Side-chain replacements in a nanobody modelled against MJ0769

The target is the uncharacterized protein MJ0769 from Methanocaldococcus jannaschii.

Target sequence: MIEIKISKIPRWDEINKIVKLREKDLVLLKLPKSVYEHPKMAYKLEYLKKKGIFIEVENAKRGRKRKVDDETVKKIHELIIEGYSVREIGNILGIGKSTVWDYAKDCIKELKLERFKKLVWEYREYLINKGKYSPSLQVLFLELEATVDYDLEKAKKILEDIIKHVKEF

Starting nanobody, numbered sequentially along the chain: EVQLVESGGGVVQPGGSLRLSCAASGFRFHIKAMSWVRQAPGKGPEWVSSINWNGNRKMYADSVKGRFTISRDNSKNTLYLQMNSLRPEDTALYYCAKDTMGFGSFDRSSQGTLVTVSS

The two are predicted to dock like this:
């Protein structure tokens, strides 16, 4: 395999030289994330891929330090599911609230979904411990479970129906 | 891609012990409920145990209560099942799965590990 590394957007004559090397062997083109994502590179990348050139994107590596480690990011997620505010999490972990949000925002829908699931689980345990977990409620909880991963609003309505059912009995 | 890889199965005498492991990747393991499921030859899948995301809530099928212990290590993305006092009826293919709510429902995406309990 021929490996080629570039640091800037290549000219079309350079692209054609790279494509010609494919006649001899498999070709792997390594490039920075900044080049890969550049608008002027988009059409050149499409052409290279059509010609059978493998593309490997090299991230900026350490050009910008990560502010928190992976275990701290996991802890941020866990604390959001427990119901702590971004400010509270920042105080607990000794980091800025904007940093907490930066590592939660991309998955905030998933975290809110898991918090809803946690609250539903706790309510079910409450009903079991009170002797109120009837077969008809069990059916409603199964319906909620079948719905929650793809329609959270419908799952919330099913929970409302469960609460109304419990209040009537 | 979601990947679940089980290990620790084998052949054991009645009354013996095994510890199963499940290595997880391709999803945020540390925020998901997980389950162990088993399937005996010629039978449908049977839910065994579930654990919530932080491990503070655990559930067991009546057939395994007091003998099996579910646990997890979120730093290693790994789920465990400690099986003690094994019986011939525990013979099955054991696999782990994501559990939607921790109620024992699951999506199978793995091959499992075989546990055989025989004299």
């Amino acid at each position: 395999m021929i490996e080629i590394k570039i640091s800037k957007i290549p000219r079309w004559d350079e692209i054609n030289k790279i494509v010609k090397l494919r006649e001899k062997d498999l070709v792997l083109l390594k490039l920075p994330k900044s080049v890969y994502e550049h608008p002027k590179m988009a059409y050149k990348l499409e052409y290279l891929k059509k010609k059978g050139i493998f593309i490997e994107v090299e991230n900026a590596k350490r050009g910008r330090k990560r502010k928190v480690d992976d275990e701290t990011v996991k802890k941020i997620h866990e604390l959001i599911i427990e119901g702590y505010s971004v400010r509270e999490i920042g105080n607990i972990l000794g980091i800025g609230k904007s940093t907490v949000w930066d590592y939660a925002k991309d998955c905030i829908k998933e975290l809110k979904l898991e918090r809803f699931k946690k609250l539903v689980w706790e309510y079910r345990e409450y009903l079991i411990n009170k002797g109120k977990y009837s077969p008809s409620l069990q059916v409603l909880f199964l319906e909620l479970e079948a719905t929650v991963d793809y329609d959270l609003e419908k799952a919330k309505k099913i929970l409302e129906d469960i609460i109304k059912h419990v209040k009537e009995f | 891609e979601v990947q679940l890889v089980e290990s620790g199965g084998g052949v054991v005498q009645p009354g013996g012990s095994l510890r199963l492991s499940c290595a997880a990747s391709g999803f945020r393991f540390h925020i998901k409920a997980m389950s162990w499921v088993r399937q005996a030859p010629g039978k449908g899948p049977e839910w065994v145990s579930s654990i919530n995301w932080n491990g503070n809530r655990k559930m067991y099928a009546d057939s395994v209560k007091g003998r099996f212990t579910i646990s997890r290590d979120n730093s290693k993305n790994t789920l465990y099942l400690q099986m003690n006092s094994l019986r011939p009826e525990d013979t099955a293919l054991y696999y782990c799965a994501k559990d939607t709510m921790g109620f024992g429902s699951f999506d199978r995406s793995s091959q499992g590990t075989l546990v055989t309990v025989s004299s």

All structures and outcomes here are computed predictions, and none is measured.

Step 1 makes the binder replacements W53Y and F103M, which together are predicted to strengthen binding. Y53 keeps the tryptophan's packing against target E78 and I81 and exchanges E82 for K118. M103 stays against target R124 and E145 but trades W121 for F141, while binder A33 and N52 now meet W121. This step alone cannot apportion the gain, and the design with both replacements becomes the reference.

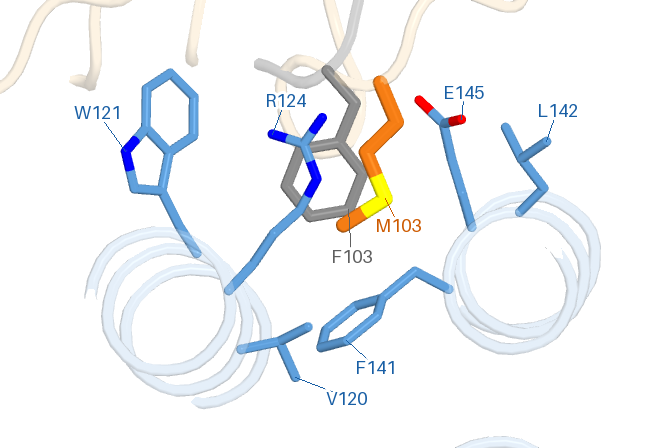
F103M near target W121, R124, F141 and E145, with the old side chain gray, the new one orange and target residues blue. These views use one predicted model apiece and draw its polar contacts as dashes; a bond that most other predictions lack is treated as absent in the text.

Step 2 introduces G102D and is predicted to weaken binding greatly. The glycine only grazes target W121, R124 and E145. Aspartate forms a salt bridge with R124 but also brings its negative charge close to E145, and that repulsion, or simply the added bulk, may outweigh the new pairing. The reference keeps G102.

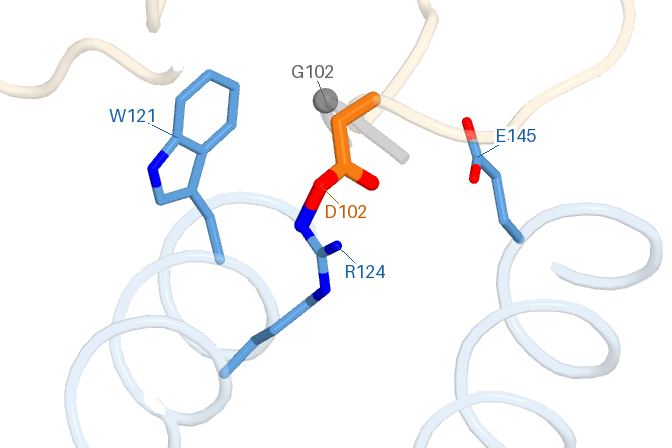
G102D beside target W121, R124 and E145.

Step 3 combines R57S with T100N, and the pair is predicted to strengthen binding. Serine gives up the arginine's salt bridges to target E122 and E125, instead hydrogen bonding to W121 and E125 while still resting on W121. N100 remains against target E145 and hydrogen bonds to K117 and D149. Short polar side chains may suit both sites, although their effects are not separated. Both enter the reference.

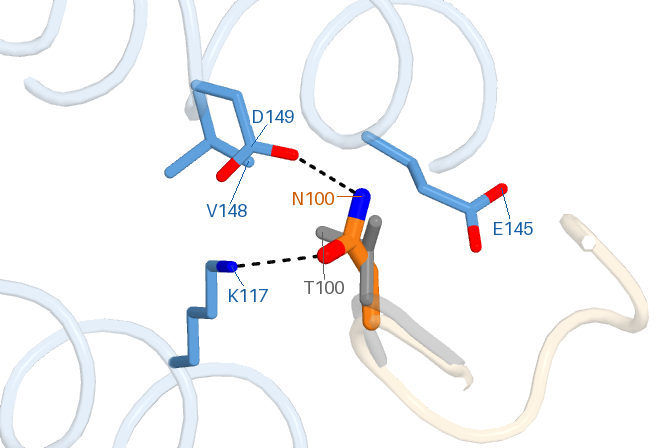
T100N among target K117, E145, V148 and D149.

In step 4, G102Y is predicted to weaken binding. Tyrosine lies against target W121, R124 and E145, but binder A33 leaves W121 and binder N100 loses its hydrogen bond to K117. New contacts between the nanobody framework and target G52 and F54 suggest that the binder shifts to accommodate the ring. The replacement is discarded.

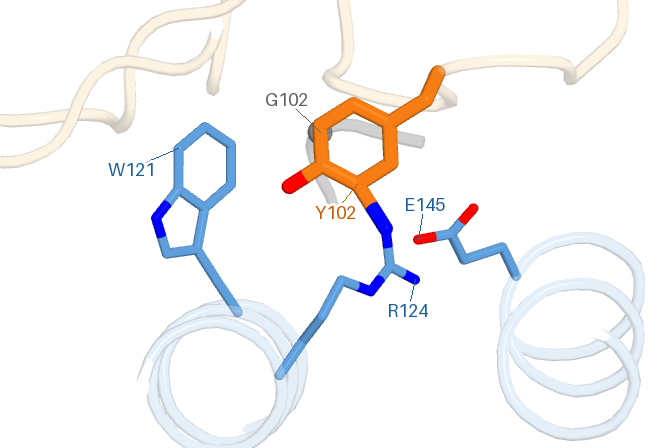
G102Y near target W121, R124 and E145, with the old binder overlaid on the new pose.

Step 5 tests Y53H with S57H, a combination predicted to weaken binding. H53 retains target E78 and I81 and hydrogen bonds to E82, but no longer reaches K118. H57 keeps the packing on target W121 and the hydrogen bond to E125, while the serine's hydrogen bond to W121 disappears. Either loss could contribute, and the reference stands.

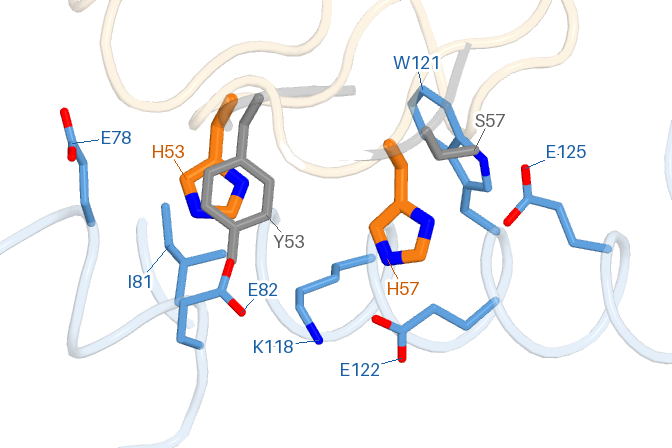
Y53H and S57H with target E78, I81, E82, K118, W121 and E125.

Step 6 pairs H30T with I51V and leaves predicted binding about the same. T30 still touches target K74 but exchanges H77, including its hydrogen bond, for E78. Binder position 51 makes only glancing contact with target W121 as either residue. New packing nearby, such as binder I31 against target H77, may offset the losses. Neither replacement is carried forward.

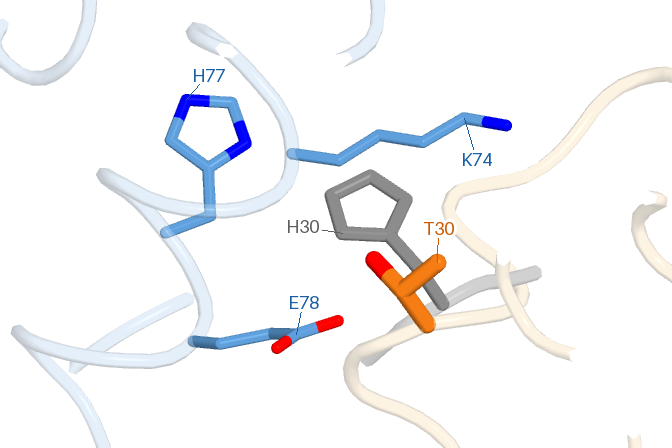
H30T next to target K74, H77 and E78.

The replacement in step 7, R28Y, is predicted to weaken binding. Both side chains rest against target C107, and tyrosine also reaches H77, but it cannot reproduce the arginine's salt bridge to E110. The charge pair appears to be worth more than the extra aromatic contact, and R28 stays.

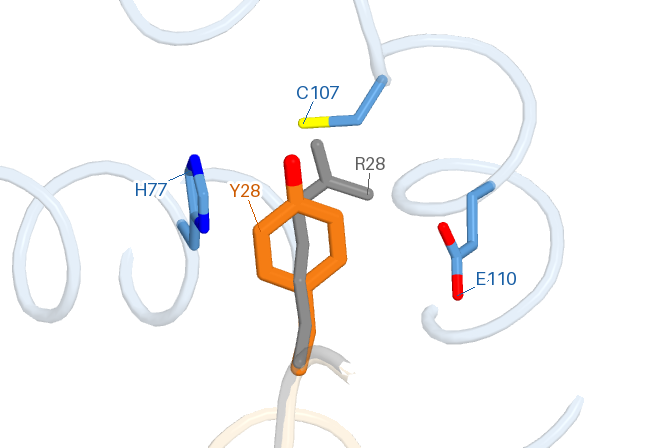
R28Y alongside target H77, C107 and E110.

Step 8 restores two starting residues through Y53W and S57R, which is predicted to weaken binding. W53 lies against target E82 in place of K118. R57 forms a salt bridge with target E125 but lacks the serine's hydrogen bond to W121, and binder N77 loses its hydrogen bond to target K74. The comparison supports Y53 and S57 as a pair, and the reference retains them.

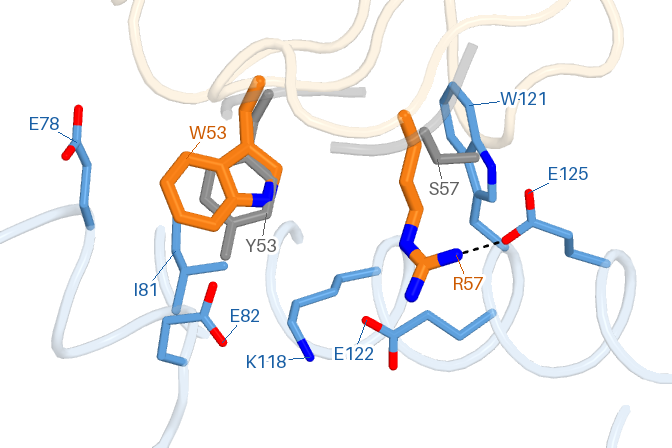
Y53W and S57R with target E78, I81, E82, K118, W121 and E125.

Step 9 restores another starting residue through M103F and is predicted to strengthen binding slightly. Phenylalanine meets the same target residues as methionine, namely R124, F141, L142 and E145, while binder N100 gains a hydrogen bond to E145. The rigid ring may fit this partly hydrophobic patch a little better. F103 enters the reference, which hints that the gain in step 1 comes from W53Y, although the surrounding sequence now differs.

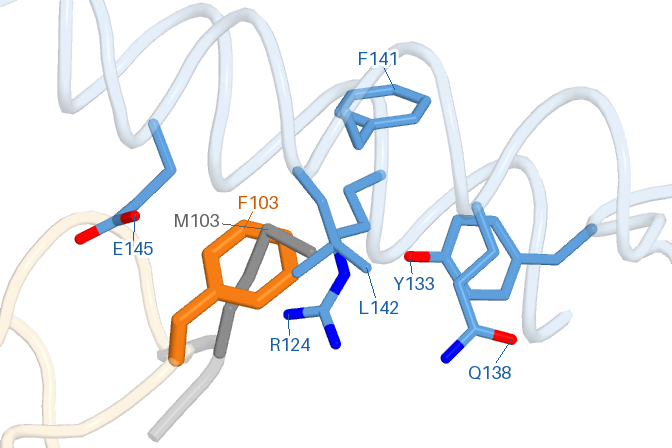
M103F among target R124, F141, L142 and E145.

In step 10, N52V and S57V together are predicted to weaken binding sharply. In the reference, both positions lie against target W121, and S57 hydrogen bonds to W121 and E125. A valine side chain cannot make such bonds, which may matter, but the variant cannot be placed reliably on the target, so its contacts are unknown. The reference is unchanged.

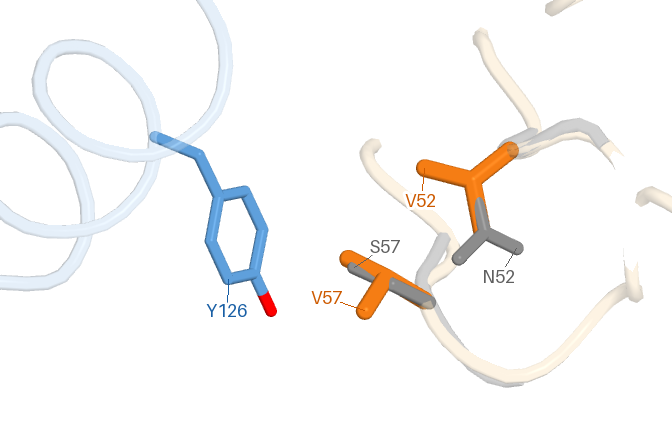
N52V and S57V with target Y126, the old binder overlaid on the new pose.

Step 11 joins I31F to S57R, and predicted binding is much weaker. F31 keeps target E110, L111 and E114 but exchanges I81 for H77, and the neighbouring binder residue K32 loses its salt bridge to E110. R57 substitutes salt bridges with target E122 and E125 for the serine's hydrogen bonds. The ring may be too bulky for the isoleucine's site, though the arginine could share responsibility. Both are dropped.

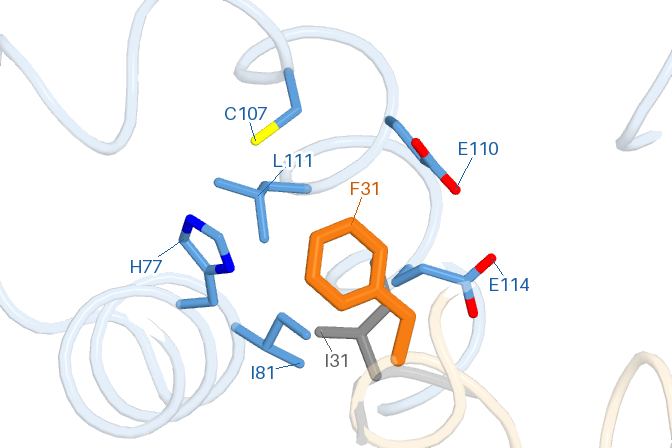
I31F near target H77, I81, E110, L111 and E114.

Step 12 introduces H30E and G102K, which are predicted to weaken binding severely. The modelled complex is too uncertain for new contacts to be read. Glutamate removes a histidine that hydrogen bonds to target H77 and could place negative charge near E78, while lysine adds bulk and positive charge where glycine adjoins target R124. These explanations are tentative, and the reference stands.

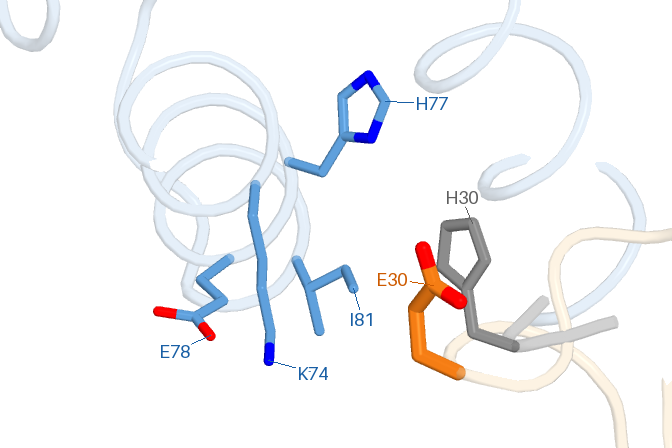
H30E with target K74, H77, E78 and I81.

For step 13, S57R with M101L, the prediction is weaker binding. Arginine again trades the serine's hydrogen bonds for salt bridges to target E122 and E125. Leucine preserves contact with target K117, V120, L144 and E145 but misses V148, and binder N100 loses its hydrogen bonds to E145. The shorter reach of leucine may contribute, but its effect is not isolated. Neither replacement is kept.

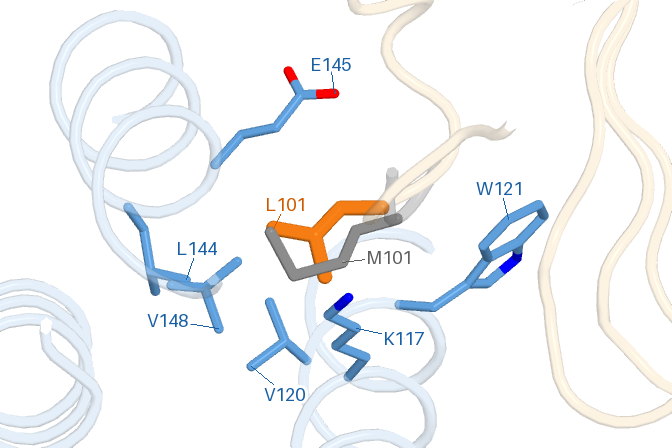
M101L among target K117, V120, L144, E145 and V148.

Step 14 tests H30R alone and is predicted to weaken binding. Arginine reproduces the histidine's packing against target K74 and H77 and its hydrogen bond to H77, so the local contacts do not explain the result. Small rearrangements elsewhere may contribute, since binder I31 leaves target L111 and binder Y53 leaves target E78. H30 remains.

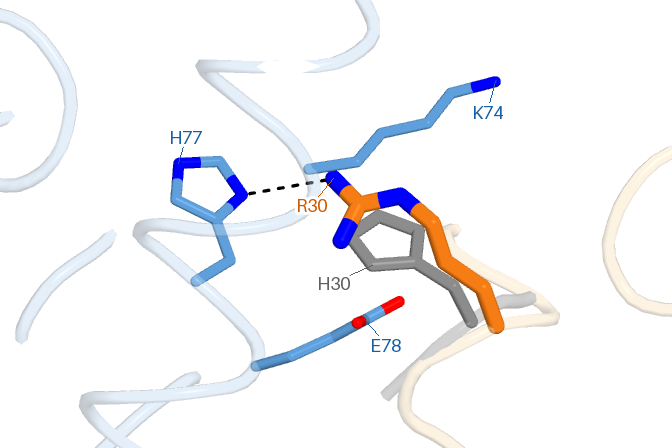
H30R beside target K74, H77 and E78.

In step 15, M101Y is predicted to weaken binding greatly. Tyrosine still touches target K117 and E145 but loses the hydrophobic group of V120, L144 and V148. Binder N100 also loses hydrogen bonds to K117 and E145. A rigid ring with a polar tip probably cannot settle where the flexible methionine does, and the reference keeps M101.

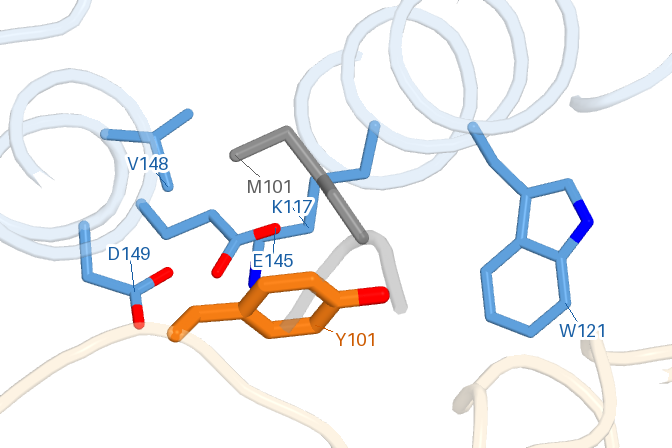
M101Y near target K117, E145 and V148, with the old binder overlaid on the new pose.

The best design overall is the reference established in step 9. It differs from the start by W53Y, R57S and T100N and is predicted to bind much more strongly, with a confidently modelled interface.

Final nanobody: EVQLVESGGGVVQPGGSLRLSCAASGFRFHIKAMSWVRQAPGKGPEWVSSINYNGNSKMYADSVKGRFTISRDNSKNTLYLQMNSLRPEDTALYYCAKDNMGFGSFDRSSQGTLVTVSS

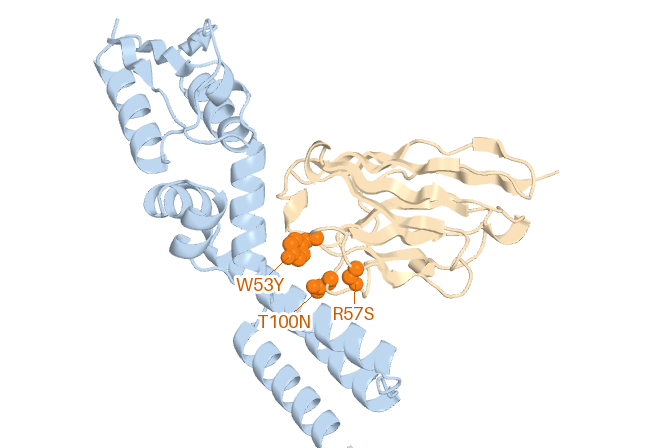
The whole final complex, with the target pale blue, the binder pale orange and the side chains that differ from the start as orange spheres.

On this largely helical, glutamate-rich surface, the predictions favor a binder that covers the hydrophobic patches and hydrogen bonds around them. In the binder's third loop, they favor a neutral polar asparagine at 100 for target K117, E145 and D149, a flexible methionine at 101 for target V120, L144 and V148, and glycine at 102. Phenylalanine at 103 is narrowly preferred to methionine against target F141 and L142. In the second loop, the evidence comes from paired replacements and favors tyrosine at 53 against target I81 and K118, with small polar residues at 52 and 57 around target W121. In the first loop, the favored design pairs R28 and K32 with target E110, seats I31 against target I81 and L111, and has histidine at 30, where threonine appears tolerated.

The predictions disfavor adding a side chain at binder position 102, tyrosine at 28 or 101, and arginine at 30. Every variant that replaces S57 also has weaker predicted binding, though always alongside another replacement. Added salt bridges or larger rings are not enough in themselves, and the modelled interface appears to reward side chains that fit without disturbing their neighbours.